The target was a zinc finger DksA/TraR C4-type domain-containing protein from Spirochaetota, possibly just one domain of it: MDKKLLHQKEENIKNLIEQLRQTNEFLQKETGVIAPSVSLGRVTRMEAIGEKAINEHALSLNIQRINRLENALKRIEQGTYGLCIRCAKEIPEGRLEQVPEALLCVCCAEKKR

The starting design was an antibody Fv: VH: EVQLVESGGGLVQPGGSLRLSCAASGFTFNDLAMHWVRQAPGKGLEWVAAIGMGSGRTYYADSVKGRFTISADTSKNTAYLQMNSLRAEDTAVYYCSRPYDSDDRIVWGQGTLVTVSS VL: DIQMTQSPSSLSASVGDRVTITCRASQDIFDYFAWYQQKPGKAPKLLIYSADTLESGVPSRFSGSRSGTDFTLTISSLQPEDFATYYCQQYFSNRWTFGQGTKVEIK

Predicted structure:
Amino acid sequence: MDKKLLHQKEENIKNLIEQLRQTNEFLQKETGVIAPSVSLGRVTRMEAIGEKAINEHALSLNIQRINRLENALKRIEQGTYGLCIRCAKEIPEGRLEQVPEALLCVCCAEKKR
Amino acid sequence: EVQLVESGGGLVQPGGSLRLSCAASGFTFNDLAMHWVRQAPGKGLEWVAAIGMGSGRTYYADSVKGRFTISADTSKNTAYLQMNSLRAEDTAVYYCSRPYDSDDRIVWGQGTLVTVSS
Amino acid sequence: DIQMTQSPSSLSASVGDRVTITCRASQDIFDYFAWYQQKPGKAPKLLIYSADTLESGVPSRFSGSRSGTDFTLTISSLQPEDFATYYCQQYFSNRWTFGQGTKVEIK
């Protein structure tokens, strides 16, 4: 992968991390304590509790993805980005467009079960 | 049933050359990376080189870069390590190793001894 | 390259003791991590892969765990045949690295 394409990938990954961090800030506000209210019905309170649980799961998944993306930035710095860790083939550009943090080519990913 | 067999080790003088072979058999997938790892007497494990058996892409430890060349013959499922300009510190048992087929297990050969001495 | 810092470098323990060996990676390697046992004159033997998965035929007294970049091998009740040197390894990249080893001696 040439230097220009690597710099483009690096910038795209940084932008994605920033977008995920902004989403997490929003989700953290939505996972705050739901205070009791005498004016709310039980169904409305149950809906609010359910939405909080969904948002907490989404927050956790985004934190995990940020960690994988930060690891991808380290791989760019180290010169190992975009190579399958099982077979050393280049990971296809289309896969890296969708999953910049990918460690396996499509073939090796399908072989693992 | 899966097997890695190293060969080609022996005694060689400093500055000399030697070629190691690693023949793989019994694997379902033959395009995964093949690695050489060495262990000097009384020392720990040191990774040496790797080759993608399908891609031909190579990797080298800094300690051997420029002196060792890893290659593959995919028709024979065999990797080679050409060792040139050998030094006393290259004395070690040399193992080949690769991932198993569908999981993260790592398979090792029995090793072949290389001795670099006057 | 990814450094694997293994500790202790050696230990002595009695049969029946619980033994713990640790390994720290210099960056996140997720679960692309293995433990090996090596006896003199033999090739390394895989004990644990994917950080916590026991290889077939390995006694259940061996276990592995991961917390972030810290990895632990535990032998719950040390046996005489467990006298060996143990190595950790990352396979997160095609440039493998190993810990320096831990020699386990039976008192």
């Amino acid at each position: 992968m040439d230097k220009k394409l690597l710099h483009q990938k690096e910038e795209n990954i940084k932008n994605l991390i920033e977008q995920l961090r902004q989403t997490n800030e929003f989700l953290q506000k939505e996972t705050g304590v739901i205070a009791p209210s005498v004016s709310l019905g039980r169904v409305t309170r149950m809906e609010a509790i359910g939405e909080k649980a969904i948002n907490e799961h989404a927050l956790s998944l985004n934190i995990q993805r940020i960690n994988r993306l930060e690891n991808a930035l380290k791989r760019i710095e180290q010169g190992t980005y975009g190579l399958c860790i099982r077979c050393a083939k280049e990971i296809p550009e289309g896969r890296l467009e969708q999953v910049p943090e990918a460690l396996l080519c499509v073939c090796c990913a399908e072989k693992k079960r | 049933e899966v097997q890695l067999v190293e060969s080609g080790g022996g005694l060689v003088q400093p500055g000399g050359s030697l070629r190691l072979s690693c023949a793989a058999s019994g694997f379902t997938f033959n395009d995964l990376a093949m690695h050489w790892v060495r262990q000097a007497p009384g020392k720990g494990l040191e990774w040496v080189a790797a080759i993608g058996m399908g891609s031909g892409r190579t990797y080298y430890a800094d300690s051997v870069k420029g002196r060792f060349t890893i290659s593959a013959d995919t028709s024979k499922n065999t990797a080679y390590l050409q060792m040139n300009s050998l030094r006393a510190e290259d004395t070690a048992v040399y193992y080949c190793s690769r991932p198993y087929d569908s999981d993260d297990r790592i398979v090792w050969g029995q090793g072949t001894l290389v001795t670099v001495s006057s | 390259d990814i450094q694997m810092t293994q500790s202790p470098s050696s230990l002595s323990a009695s049969v029946g003791d619980r033994v713990t060996i640790t390994c720290r990676a210099s960056q996140d390697i997720f679960d692309y991590f293995a433990w090996y046992q090596q006896k003199p004159g033999k090739a390394p033997k895989l004990l644990i892969y994917s950080a916590d998965t026991l290889e077939s035929g390995v006694p259940s007294r061996f276990s592995g765990s991961r917390s972030g970049t810290d990895f632990t091998l535990t032998i719950s009740s040390l046996q005489p045949e467990d006298f060996a040197t143990y190595y950790c390894q990352q396979y997160f990249s095609n440039r493998w690295t190993f810990g320096q080893g831990t020699k386990v001696e039976i008192k």

All structures and outcomes here were computed predictions, and none was tested by experiment. Numbering runs sequentially along each chain. Binder residues carry VH or VL, and all others belong to the target.

The starting Fv sat across a target loop running from L83 to E90 and the helices beside it. Target R86 lay at the centre, against VH L32, hydrogen bonded backbone to backbone with VH A33 and paired with VH D104. VH D31 formed salt bridges with K89 and K111, VH R57 paired with E90, and VH Y59 covered A88. On the other side, VL Y32 rested on I85 and L103, while VL F30 and VL F92 met the helix bearing R68, N71 and R75. This design was the first reference, the running best against which a mutant was judged.

## Mutant 1

VH Y59->P was likely a large setback. The tyrosine in CDR-H2 had lain against target A88, and with proline the complex could not be placed reliably. Proline removes the ring and restricts the backbone, and either could have been responsible.

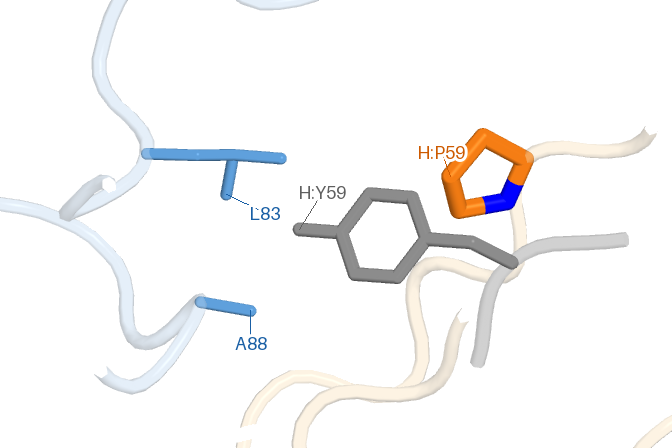
VH Y59->P near target L83 and A88, with the old side chain in gray, the new one in orange and target residues in blue. Each close-up shows one of several predicted models, with close polar atoms joined by dashes; the discussion ignores those that don't recur across predictions.

## Mutant 2

Judged against the reference, VH L32->Y + VL F92->M conferred greatly diminished predicted binding. The CDR-H1 leucine had touched target R86, and the CDR-L3 phenylalanine had touched N71, R75 and L103. No trustworthy binding mode emerged. Tyrosine may have crowded R86, but the swaps could not be separated.

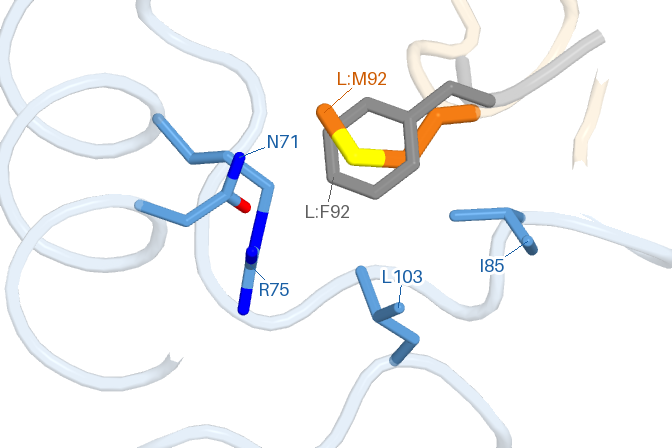
VL F92->M with target N71, R75, I85 and L103.

## Mutant 3

VL F92->L was expected to improve binding. Leucine kept the hydrophobic contact with target L103 and gave up those with N71 and R75. A compact branched side chain may have fitted better than a ring beside these polar residues. This mutant became the reference.

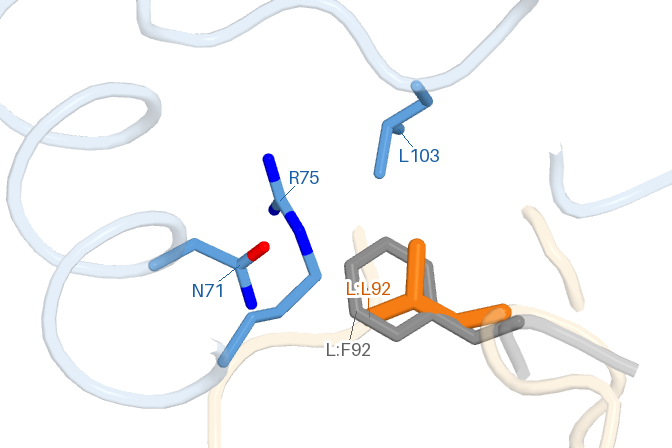
VL F92->L with target N71, R75 and L103.

## Mutant 4

With VL R95->L, the complex was predicted to form about as readily. This CDR-L3 arginine had made no lasting contact, and leucine only grazed target T80, consistent with a peripheral position. The swap was not kept.

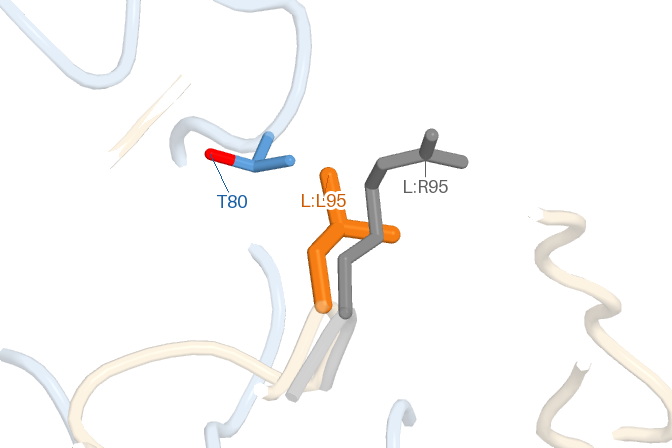
VL R95->L beside target T80.

## Mutant 5

For VH G52->D + VH D104->Q + VL N94->F, binding was expected to fall sharply. VH G52 had sat just within reach of target C87 and A88, and VH D104 had paired with R86 and K112. VL N94 had touched I85 and hydrogen bonded to the C84 backbone. The mutant found no dependable placement, leaving both added bulk and lost polar bonds as possible causes.

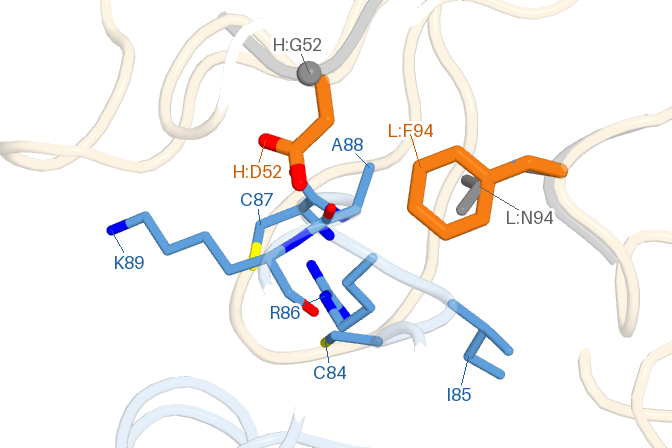
VL N94->F and VH G52->D, laid onto the earlier design's pose, with target C84 through K89.

## Mutant 6

VL Y91->D + VL S93->N + VL N94->I was likely an improvement. Within CDR-L3, VL N93 gained a hydrogen bond to target R75, where serine had lacked a stable partner. VL D91 only brushed I85, as the tyrosine had. VL I94 lost the bond to C84 and lightly touched I85 and A88.

Elsewhere, VH F29 gained contact with C107 and C108, VH D31 lost K111, and VH Y100 and VH D101 lost backbone bonds to R86. The bond to R75 may have helped, though no swap could be credited alone. All three passed into the new reference.

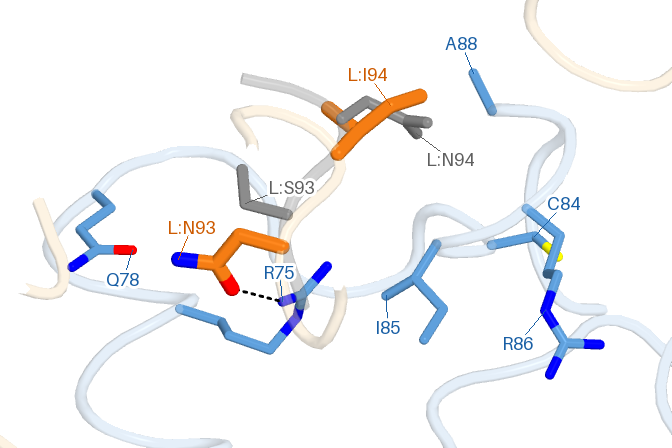
VL N94->I and VL S93->N with target R75, C84, I85 and A88.

## Mutant 7

Against the reference, VH L32->W + VH G52->F + VH D101->N gave much poorer modelled binding. The leucine had rested on target R86, while the glycine had skimmed C87 and A88 and the aspartate K111. The mutant's placement was too uncertain to assign contacts. Large rings so near the target loop plausibly left it too little room.

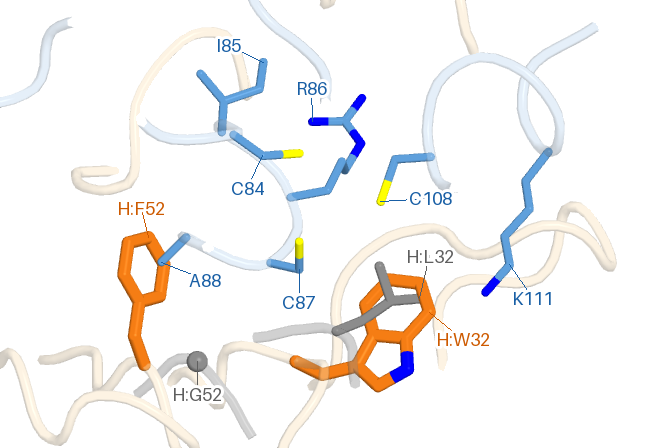
VH G52->F and VH L32->W with target C84 through A88, C108 and K111.

## Mutant 8

VH S102->D was expected to leave binding about as it was. Both side chains in this CDR-H3 position made only glancing contact with target K111 and K112. The added negative charge formed no salt bridge despite the nearby lysines, and the reference stood.

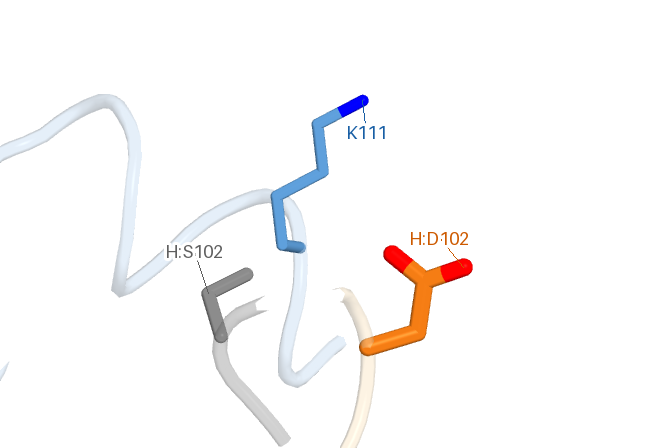
VH S102->D near target K111, with the old binder laid onto the new pose.

## Mutant 9

With VH N30->D + VL R95->Q, the complex was predicted to form more readily. Neither original residue had held a steady contact. The new CDR-H1 aspartate formed a salt bridge with target K111, while VL Q95 stayed unengaged and VH F29 lost contact with C107, C108 and K111. The charge pair seemed the likelier source of the gain, although it was not tested alone. Both swaps entered the reference.

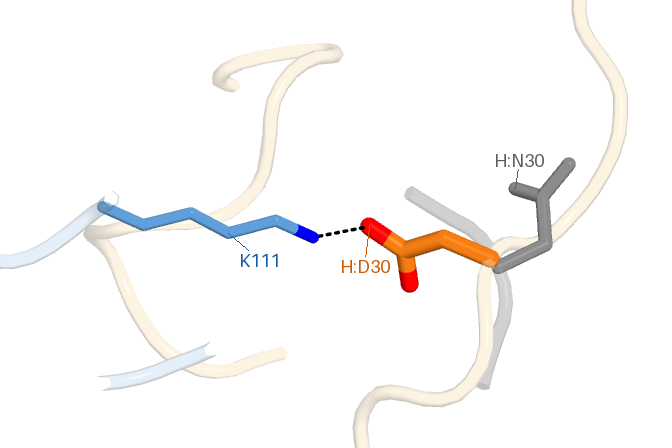
VH N30->D with target K111.

## Mutant 10

For VL Y32->W, binding was expected to hold. The larger CDR-L1 ring still covered target I85 and L103 and traded K112 for L104, while VH P99 lost contact with R86. This hydrophobic patch apparently accepted either ring. The reference kept tyrosine.

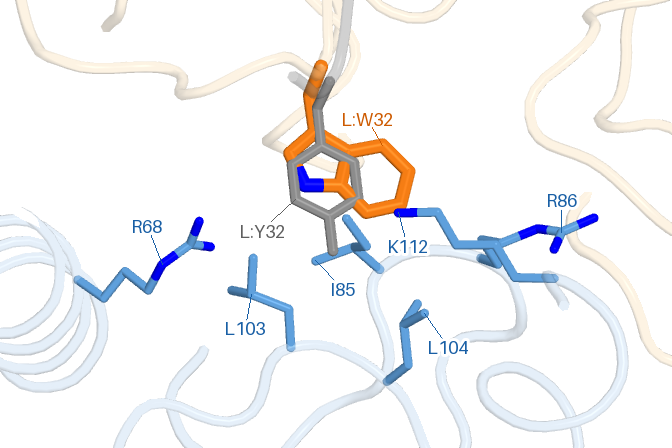
VL Y32->W with target I85, L103, L104 and K112.

## Mutant 11

VH D101->A + VL F30->R + VL L92->F was likely a major setback. Alanine removed the salt bridge that VH D101 now made with target R86. VL F30 had lain along N67, R68 and N71. Its replacement reached L103 and the E101 backbone but put a positive charge beside R68. VL F92 again touched N71 and R75, and VH D30 lost K111. Lost attraction, new repulsion and the reversal of an earlier gain could all have contributed.

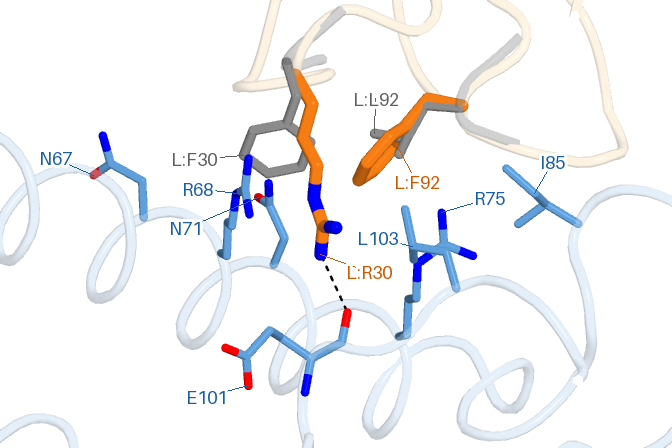
VL F30->R and VL L92->F with target R68, N71, R75, E101 and L103.

## Mutant 12

Compared with the reference, VH R57->S + VH R105->T + VL Y32->F conferred far weaker predicted binding. VH R57 had touched target L83, bonded to the A88 backbone and paired with E90, whereas serine scarcely reached A88. VH position 105 was unengaged before and after. VL F32 kept I85 and L103 but lost K112, and VH D101 gained a salt bridge with K111. Losing the CDR-H2 arginine looked the most costly change.

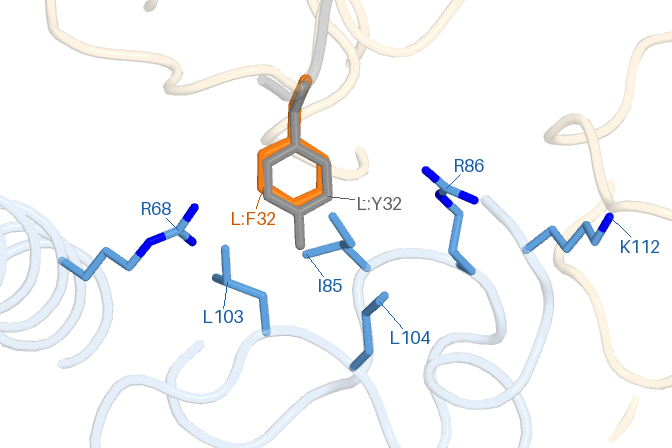
VL Y32->F with target I85, L103 and K112.

## Mutant 13

VH D101->P was expected to weaken binding. The CDR-H3 salt bridge with target R86 gave way to a faint contact with K111. VH D30 also lost K111 and VH S55 lost its bond to the A88 backbone, though VH D104 paired with K112. Proline may have reshaped the loop as well as removing a useful charge.

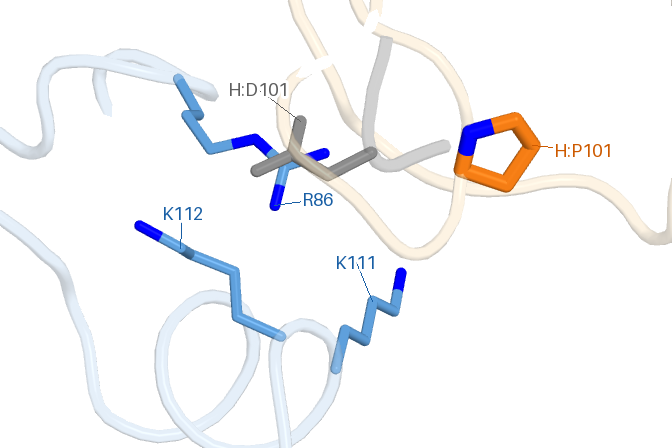
VH D101->P with target R86, K111 and K112.

## Mutant 14

With VL D91->Y, the complex was predicted to form less readily. In the current reference, this aspartate held target R86 by a salt bridge and a backbone hydrogen bond. The restored tyrosine merely grazed I85. VH P99 lost R86 and VH D30 lost K111, and new bonds from VH D103 to R86 and VH D104 to K112 apparently did not compensate. This reversal supported a role for the aspartate itself.

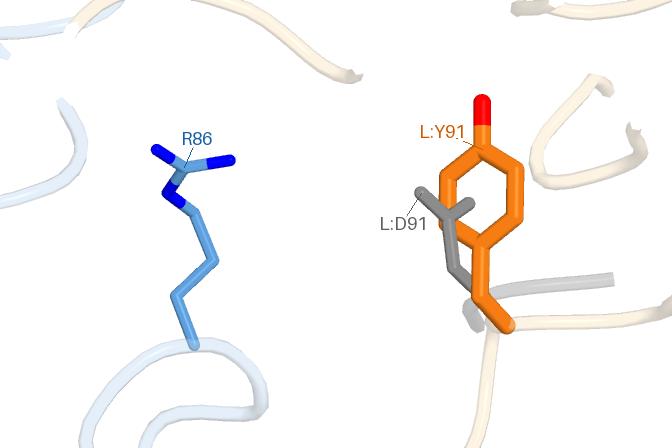
VL D91->Y beside target R86.

## Mutant 15

For VH L32->Y + VL Y32->T, binding was expected to drop steeply. VH Y32 only skimmed target R86, C87 and K111, and VL T32 lost the ring's hold on I85, L103 and K112. VH A33 and VH Y100 gained contacts with the target loop, but VH D30, VH D31 and VH R57 each lost an interaction. Threonine was probably too short for the patch, although the VH swap may have shared the blame.

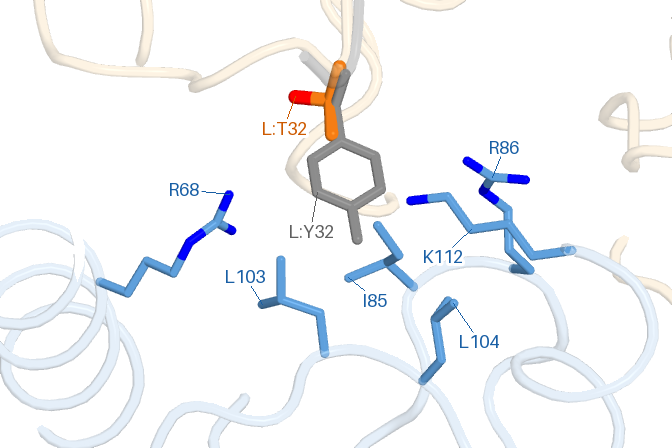
VL Y32->T with target I85, L103 and K112.

## Mutant 16

VH R57->S was likely a severe setback. Contacts with target L83 and E90 and the bond to A88 again disappeared. VH D104 gained a salt bridge with R86, while VH D30 lost its own with K111. This swap alone sufficed for a large predicted loss, presumably because serine lacks both the reach and the charge of arginine.

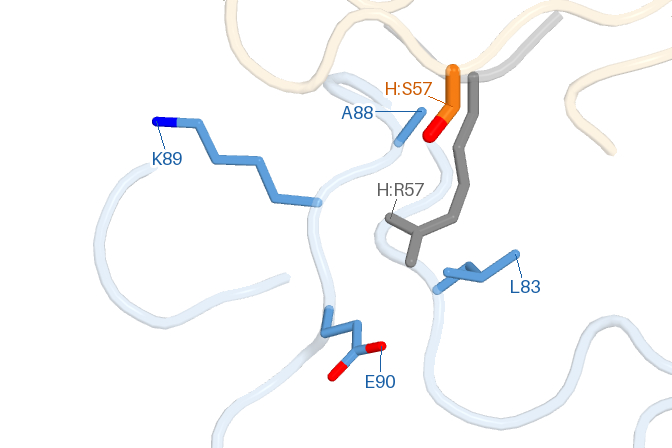
VH R57->S with target L83, A88, K89 and E90.

## Mutant 17

Judged against the reference, VH R105->S + VL F30->Y conferred diminished predicted binding. VH position 105 again had no regular partner. The CDR-L1 tyrosine kept target N67 and R68 and bonded to the N67 backbone, but lost N71. VH Y100 gained a backbone bond to R113. Reduced coverage of the helix may have outweighed the new bonds, or the VH swap may have acted indirectly.

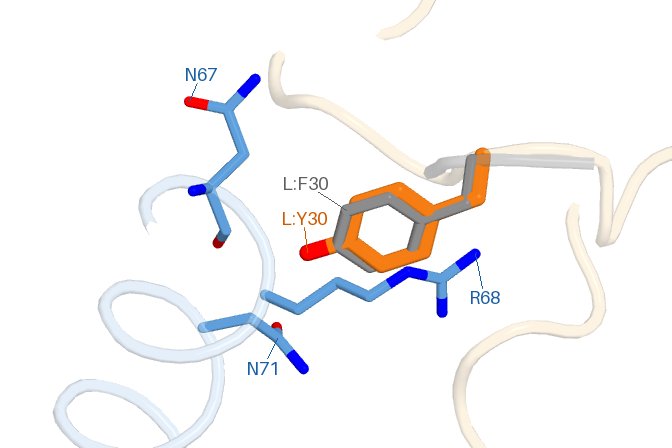
VL F30->Y with target N67, R68 and N71.

## Mutant 18

VL F30->L was expected to weaken binding greatly. Leucine retained only target R68 from the stretch that phenylalanine had covered, and VH D30 lost K111. The broad ring seemed necessary to span the helix from N67 to N71.

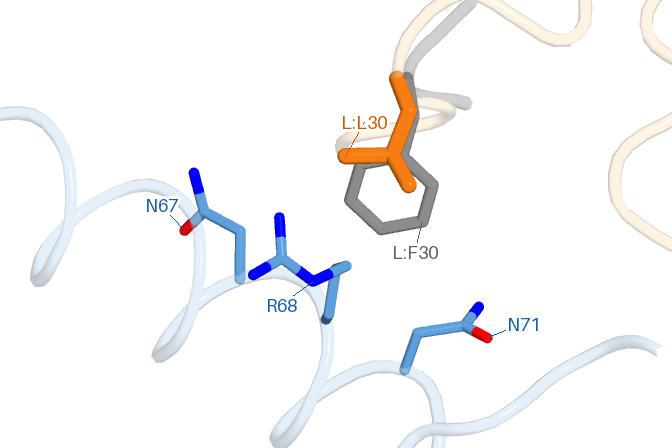
VL F30->L with target N67, R68 and N71.

## The final design

The best design was mutant 9, predicted to bind far better than the start. It carried VH N30->D + VL Y91->D + VL F92->L + VL S93->N + VL N94->I + VL R95->Q.

Final sequence: VH: EVQLVESGGGLVQPGGSLRLSCAASGFTFDDLAMHWVRQAPGKGLEWVAAIGMGSGRTYYADSVKGRFTISADTSKNTAYLQMNSLRAEDTAVYYCSRPYDSDDRIVWGQGTLVTVSS VL: DIQMTQSPSSLSASVGDRVTITCRASQDIFDYFAWYQQKPGKAPKLLIYSADTLESGVPSRFSGSRSGTDFTLTISSLQPEDFATYYCQQDLNIQWTFGQGTKVEIK

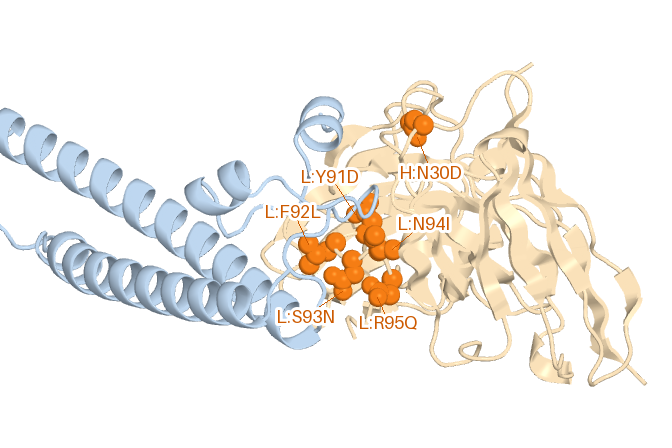
The final complex, with the target in pale blue, the binder in pale orange and side chains that differ from the start as orange spheres.

The predictions favored acidic side chains placed to pair directly with the target's basic residues: VH D101 and VL D91 with R86, VH D30 with K111, VH D31 with K89, and VL D31 with K112. Target E90 called for the opposite charge, supplied by the long side chain of VH R57. Around these pairs, the favored residues were phenylalanine at VL 30 along the helix, tyrosine or tryptophan at VL 32 over I85 and L103, and leucine at VL 92 against L103. VL N93 offered R75 a polar partner.

The predictions argued against proline at VH 59 or VH 101, serine at VH 57, leucine at VL 30 and tyrosine at VL 91. Bulkier residues at VH 32 or VH 52, a small one at VL 32 and positive charge beside target R68 also looked best avoided, though that evidence came only from combined swaps.